Scientist: Our nanobody covers a surface of strands and adjoining loops on a DUF3060 domain-containing protein from Acidovorax. Numbering is sequential along each chain, with no antibody scheme.

The target is: MFISLLSACGGSSDEGHVVTVDGISMDKTINKTGRYDLEVTGARNDVTVSAGNTVGRIIVAGVNNRIFVLETATVERIELDGSGNTVYVPKGHKPPVTRHGNNNDVIER

The starting nanobody is: EVQLVESGGGLVQAGGSLRLSCVASGIDVSLRILAWYRQPPGNERDWVATIHRDLTLYADSVKGRFTVSRDNAKNTLYLQMNSLEPEDTATYYCWDVRRKIWGQGTLVTVSS

Modelled complex:
């Protein structure tokens, strides 16, 4: 399954790149320059944000997804919905977290 | 302006069925990440189901009994609830995940 960018047509603004992962059991690594948002809406996906990447908002709205934010990557905000989703962030990186749903967690490592 | 209006709640006997509706305005339900949540009396809101495009996801406690669907022509999200149990008693809310917008809720009471 492809990861599709909702604004692949470029839109009228360059500020709002959104990377979407909405599959089942996908293993996706994202490596982009510039600031982007990440939305994960499927189930059992493993999504990796490469080192040095700059992410604005991470939205997870699915089931049992794991998001790995690698060393030196940054995230400005994490929003969790659904159930059993985990976002791993580098030690010392403590972005604001909003939680809805059940058994959703952000872990420093 | 986005609004979500839930309806269809009521009193039902255990084992019964209800269908809840969430009528949306200001958004196109076929394009959104939409969810049903429920809040049992005196408790926090629990996630029930999510729909995005053709993907539907359910909490384990309702899987096999509840079905989420939508009618794009009516811009409406549905929750079909079958085999209702007393623990399904709650106020049910429609939720737009990206916009962070709740409806006003509709009360479902399941009597034993």
């Amino acid at each position: 399954m492809f990861i599709s960018l909702l604004s692949a047509c470029g839109g009228s603004s360059d500020e709002g790149h959104v990377v979407t992962v909405d599959g089942i059991s996908m293993d996706k690594t994202i490596n982009k320059t510039g600031r982007y948002d990440l939305e994960v809406t499927g189930a059992r996906n493993d999504v990796t944000v490469s080192a040095g990447n700059t992410v604005g908002r991470i939205i997870v709205a699915g089931v049992n997804n794991r998001i790995f934010v690698l060393e030196t990557a940054t995230v400005e905000r994490i929003e969790l919905d659904g159930s059993g989703n985990t976002v791993y962030v580098p030690k010392g990186h403590k972005p604001p977290v909003t939680r809805h749903g059940n058994n959703n967690d952000v872990i420093e490592r | 302006e986005v609004q979500l209006v839930e309806s269809g709640g009521g009193l039902v006997q255990a084992g019964g069925s209800l269908r809840l509706s969430c009528v949306a305005s200001g958004i196109d339900v076929s394009l959104r990440i939409l969810a049903w949540y429920r809040q049992p009396p005196g408790n926090e809101r629990d996630w029930v189901a999510t729909i995005h495009r053709d993907l539907t996801l359910y909490a384990d406690s309702v899987k096999g009994r509840f079905t989420v669907s939508r009618d794009n022509a009516k811009n409406t999200l549905y929750l079909q609830m079958n085999s209702l149990e007393p623990e399904d008693t709650a106020t049910y809310y429609c939720w737009d995940v990206r916009r962070k917008i709740w409806g006003q809720g509709t009360l479902v009471t399941v009597s034993s």

What is that surface like?

Colleague: The target's strands present acidic Asp22, Glu39, Glu79 and Asp81, basic Arg57 and Arg77, and Thr41, Ala61 and His100. Its loops offer glycines and Val63. All structures and binding outcomes here are computed predictions, not measurements.

Scientist: What does I33L+H52Y+V97Y do to the nanobody?

Colleague: It is a far poorer predicted binder. Originally, binder Ile33 in CDR1 and His52 in CDR2 meet target Thr41, while Val97 in CDR3 rests on target Ala61 and Asp81. The variant cannot be placed reliably. Tyrosines may crowd this surface, but no mutation is isolated.

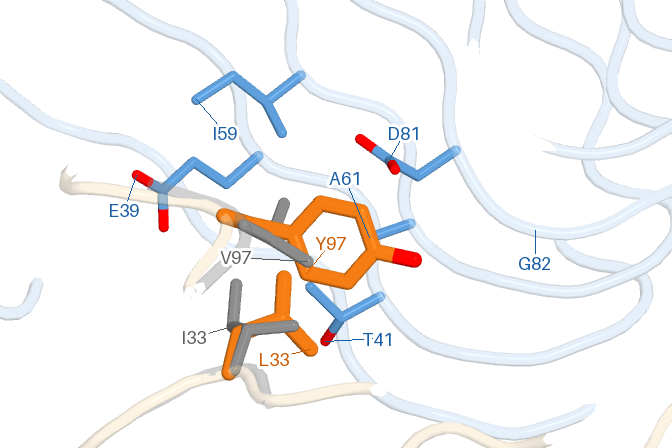
V97Y and I33L overlaid on the earlier pose near target Thr41, Ala61 and Asp81, with old side chains gray, new ones orange and target residues blue. Dashes in these pictures mark polar contacts in a single prediction; the description keeps to bonds found in a majority of the models.

Scientist: And I33Y+R53Y+L55I?

Colleague: The calculation strongly disfavors it. Besides Ile33, it replaces CDR2's Arg53, which pairs with target Asp22, and Leu55, which lies against target Gly42. No dependable pose emerges to show which matters.

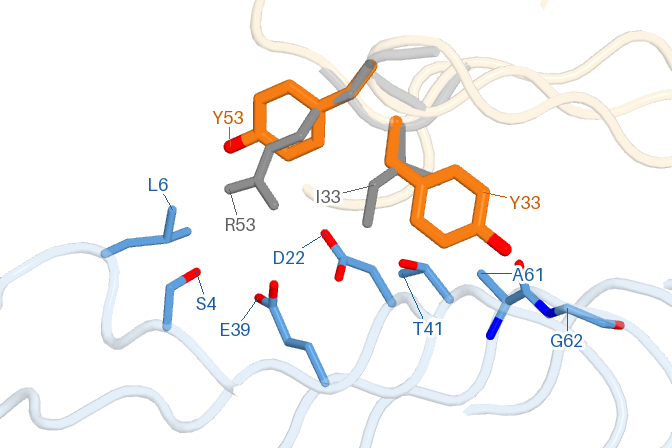
I33Y and R53Y overlaid on the earlier pose near target Asp22 and Thr41.

Scientist: How about R53Y+K100A?

Colleague: Predicted binding is about unchanged. Binder Tyr53 only grazes target Asp22, and Ala100 in CDR3 gives up the lysine's salt bridges to target Glu79 and Asp81. Those charge pairs seem dispensable, unless the mutations offset each other.

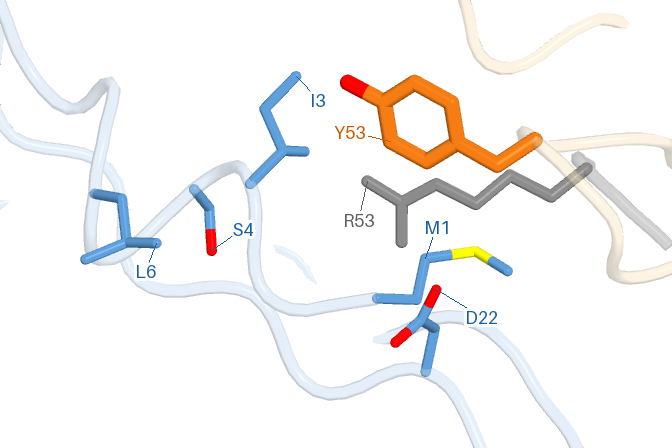
R53Y beside target Leu6 and Asp22.

Scientist: What about V97L+K100N?

Colleague: That is a large predicted loss, with no trustworthy pose. Since the previous variant manages without binder Lys100, I suspect leucine fits poorly where valine meets target Ala61 and Asp81, though asparagine could contribute.

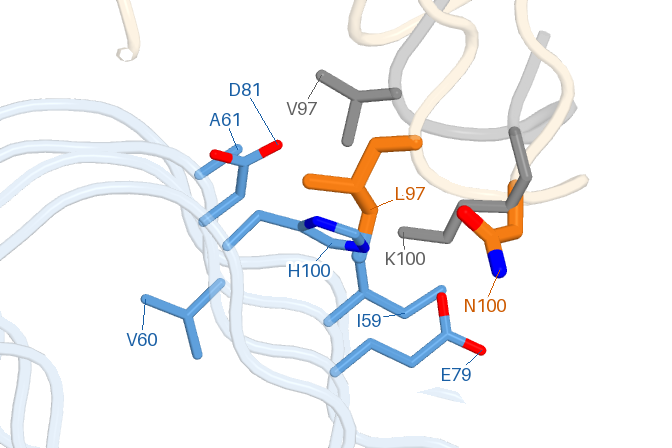
V97L and K100N near target Ala61, Glu79 and Asp81.

Scientist: What happens with R98A?

Colleague: It is neutral in silico. Arg98 in CDR3 pairs with target Glu39 but sits near target Arg57, a like charge. Alanine removes both attraction and repulsion, which may cancel, and its backbone hydrogen-bonds to that arginine.

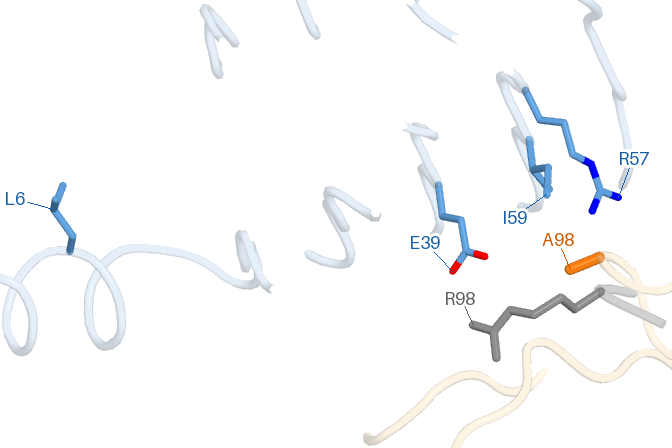
R98A near target Glu39 and Arg57.

Scientist: And L57H?

Colleague: The calculation finds little difference. Leu57 in CDR2 covers target Gly42, Gly62 and Val63. Histidine keeps these, adds target Ala43 and hydrogen-bonds to the backbone of target Thr41. However, framework Trp47 loses its backbone hydrogen bond to target Asn102, perhaps offsetting that.

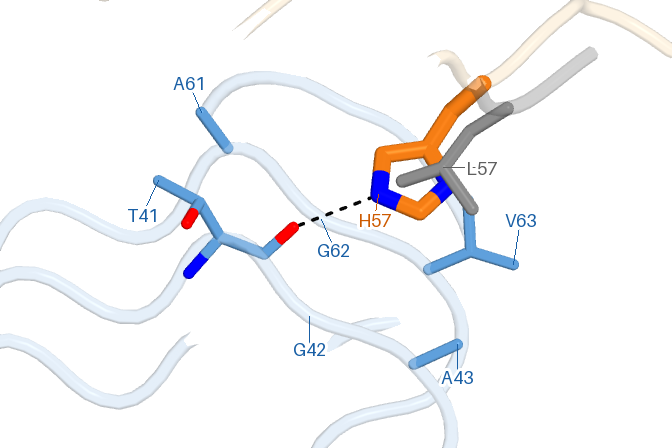
L57H by target Thr41, Gly42 and Val63.

Scientist: How does I33L+W95N+K100H fare?

Colleague: It underperforms badly in silico, and its placement is uncertain. Trp95 in CDR3 normally hydrogen-bonds to target Asp81 and leans on target His100. Asparagine probably cannot span both, but the other mutations may share the blame.

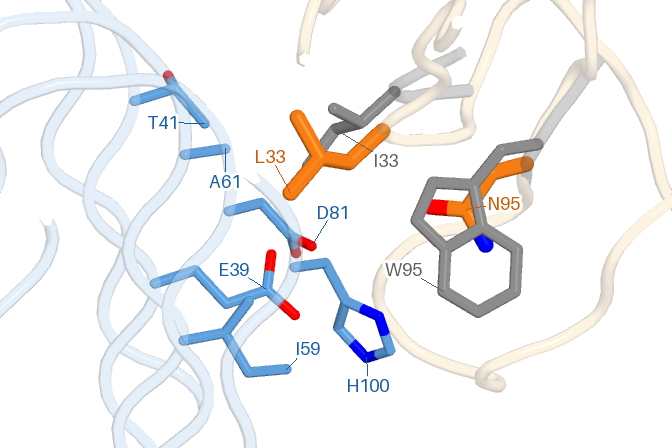
I33L and W95N near target Thr41, Asp81 and His100.

Scientist: What about R98P?

Colleague: It is computed to be unfavorable, with no reliable pose. Alanine is tolerated here, so losing the salt bridge to target Glu39 is an unlikely explanation. Proline lacks an amide hydrogen and restricts the backbone, which may distort CDR3.

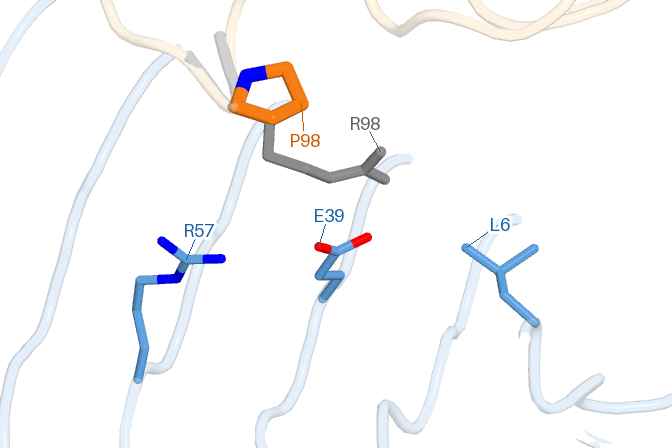
R98P overlaid on the earlier pose near target Glu39 and Arg57.

Scientist: And T50F?

Colleague: This is a predicted gain, and it becomes the incumbent. Thr50 in CDR2 hardly reaches target Ala61, whereas phenylalanine spreads over target Ala61, Gly62, Asp81 and Gly82, plausibly filling a gap. Framework Tyr37 shifts its backbone hydrogen bonding from target Gly101 to Gly82 and His100, while binder Ile33 leaves target Thr41.

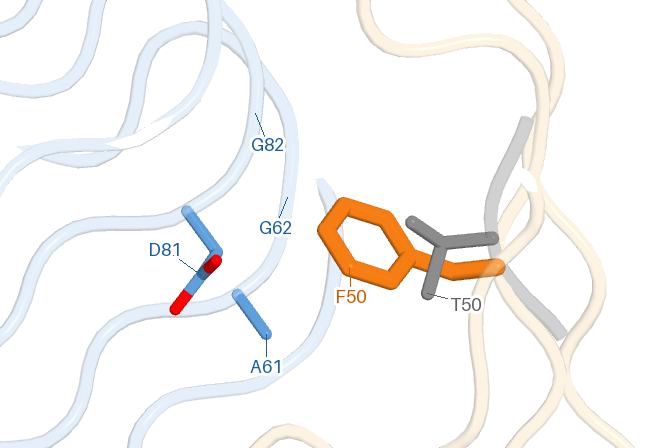
T50F with target Ala61, Gly62, Asp81 and Gly82.

Scientist: From there, what does F50T+R99N+K100E do?

Colleague: It outperforms the incumbent in silico and replaces it. Restoring binder Thr50 surrenders the ring's packing, though Ile33 and His52 regain contacts with target Thr41. CDR3 position 99 makes no lasting contact either way. Binder Glu100 forms a salt bridge with target Arg77 despite lying near target Glu79. That pairing may help, but this variant cannot separate the mutations.

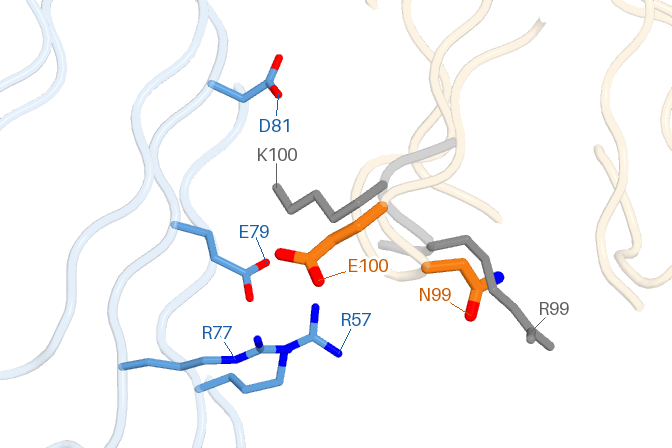
K100E and R99N near target Arg77 and Glu79.

Scientist: What about I33G+R98P?

Colleague: The predicted loss is large, and the pose is unresolved. In the incumbent, binder Ile33 touches target Glu39, Thr41 and Ala61, and Arg98 pairs with target Asp37 and Glu39. Glycine removes the packing side chain, and proline is already disfavored alone.

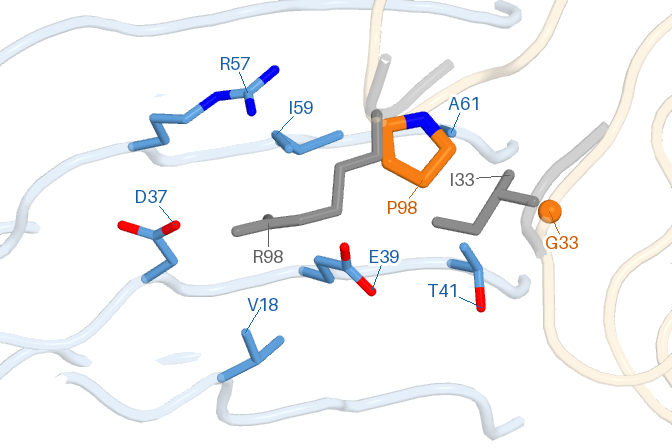
R98P and I33G overlaid on the earlier pose near target Glu39, Thr41 and Arg57.

Scientist: And R53K+E100L?

Colleague: This is a much poorer predicted binder. Binder Lys53 preserves the salt bridge to target Asp22, but Leu100 loses the one to target Arg77 and just brushes target Glu79. The missing carboxylate is the likelier cause.

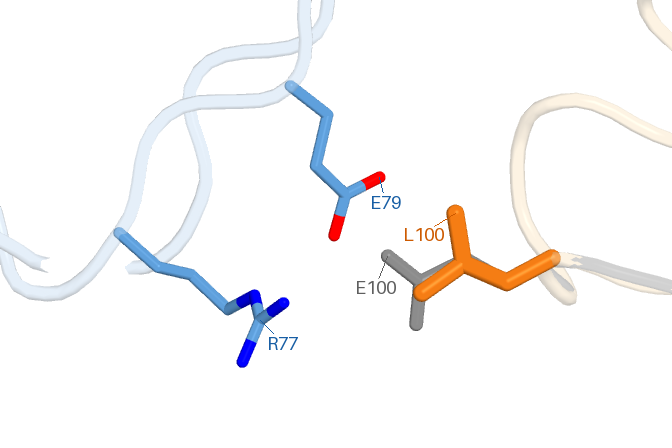
E100L near target Arg77 and Glu79, with the old binder overlaid on the new pose.

Scientist: What does E100K do alone?

Colleague: It is computed to be strongly unfavorable. Lysine pairs with target Glu79 but brings positive charge near target Arg77, and framework Trp102 loses contact with target His100. This isolates binder position 100 and suggests that, despite the nearby acids, matching the target's arginine matters more.

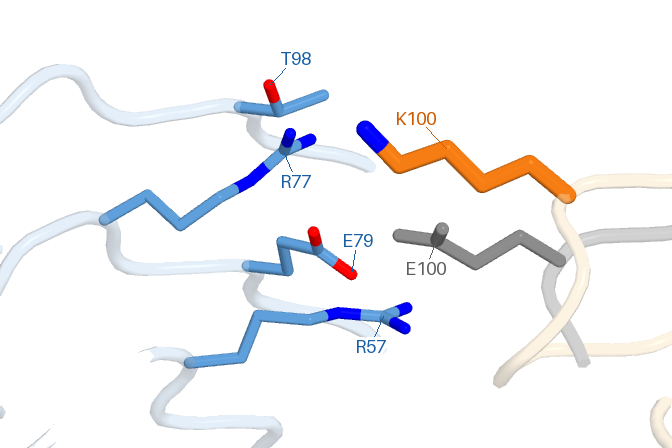
E100K near target Arg57, Arg77 and Glu79.

Scientist: How about I33N+L55K?

Colleague: It is heavily disfavored by the calculation, with no convincing pose. Binder Ile33 and Leu55 both rest against target Thr41 in the incumbent. Polar replacements may suit that packing poorly, though their effects are inseparable.

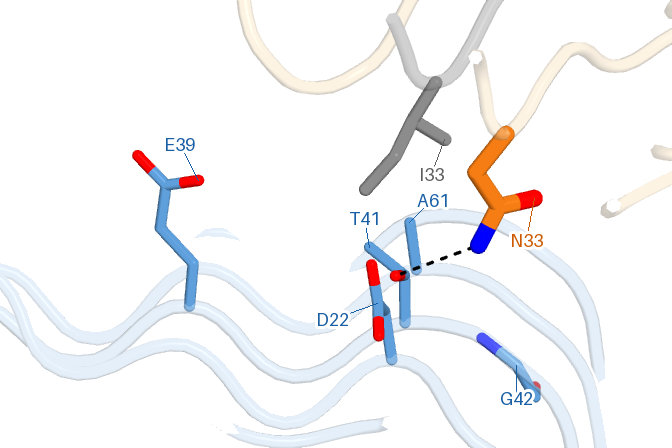
I33N near target Glu39, Thr41 and Ala61.

Scientist: And R32A+D54R?

Colleague: The calculation favors it, so both mutations carry forward. Neither position, in CDR1 and CDR2 respectively, holds a steady target contact before or after. Binder Arg98 moves away from the like charge of target Arg57 but also loses target Asp37 and Ile59, while binder Glu100 settles against target Glu79. The contacts offer no clear explanation.

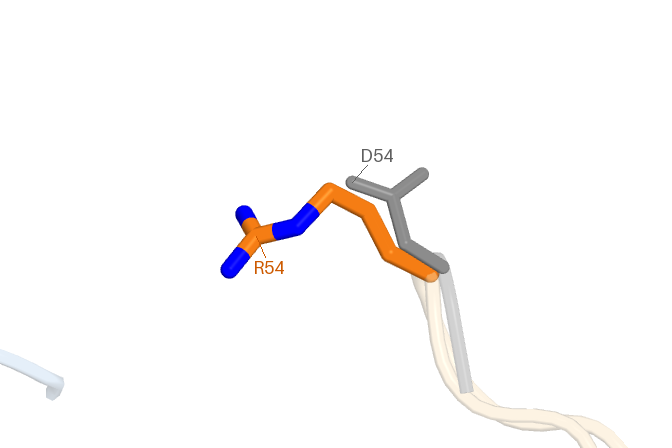
D54R, with no target residue close enough to draw.

Scientist: What happens with I33N+T50H+R53E?

Colleague: It falls far behind in silico, and the nanobody adopts a different pose. Binder Asn33 hydrogen-bonds to target Thr48 instead of packing on Thr41, while His50 and Glu53 make only glancing contacts. In the old pose, Glu53 would face target Asp22, so repulsion may contribute.

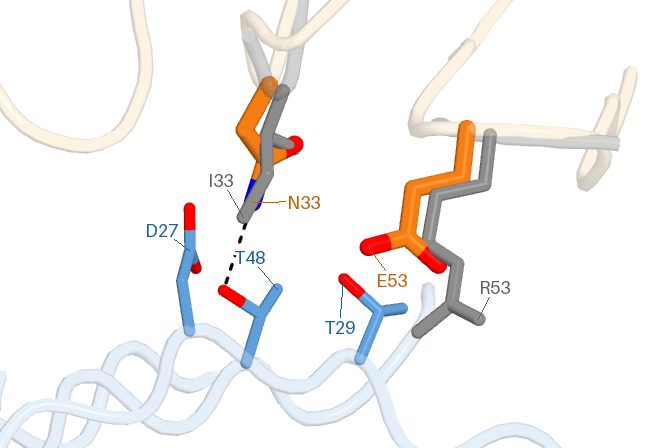
I33N and R53E near target Asp27, Thr29 and Thr48, with the old binder overlaid on the new pose.

Scientist: And L57V?

Colleague: It is a better predicted binder and becomes the incumbent. Valine covers the same target Gly42, Gly62 and Val63, while binder Leu55 gains target Gly23 and binder Glu100 stops packing against target Glu79. The shorter side chain may let CDR2 settle more comfortably.

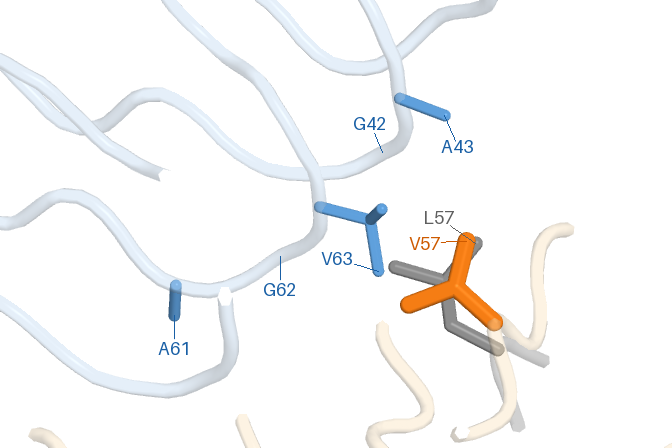
L57V against target Gly42, Gly62 and Val63.

Scientist: Which design is best overall?

Colleague: That one, carrying R32A+D54R+L57V+R99N+K100E. It is a far better predicted binder than the start, with a confidently modelled interface.

Its sequence is: EVQLVESGGGLVQAGGSLRLSCVASGIDVSLAILAWYRQPPGNERDWVATIHRRLTVYADSVKGRFTVSRDNAKNTLYLQMNSLEPEDTATYYCWDVRNEIWGQGTLVTVSS

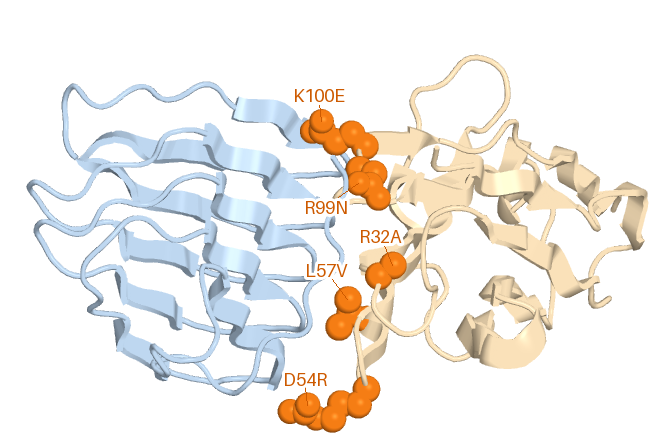
The final complex, with the target pale blue, the binder pale orange and side chains that differ from the start as orange spheres.

Scientist: So what does this target want from a binder?

Colleague: The predictions favor an acid at binder position 100, near the target's arginines. In the final model, that glutamate pairs with target Arg57 rather than Arg77. They also favor compact valine at binder position 57 over the glycine-rich loops. Phenylalanine at binder position 50 helps the starting design, but the best does without it.

The retained core has binder Tyr37 and Trp95 hydrogen-bonding to target Asp81 and packing against target His100. Binder Trp47 covers target Val63, Val97 meets target Ala61, and Ile33 and His52 hold target Thr41. None is mutated alone, so their individual importance is inferred, although every variant replacing Ile33 or Val97 fares much worse in silico. The salt bridges from binder Arg53 and Arg98 look more negotiable.

On the binder, the predictions argue against proline at 98, lysine in place of Glu100 and, less certainly, leucine at 100 or larger side chains at 97.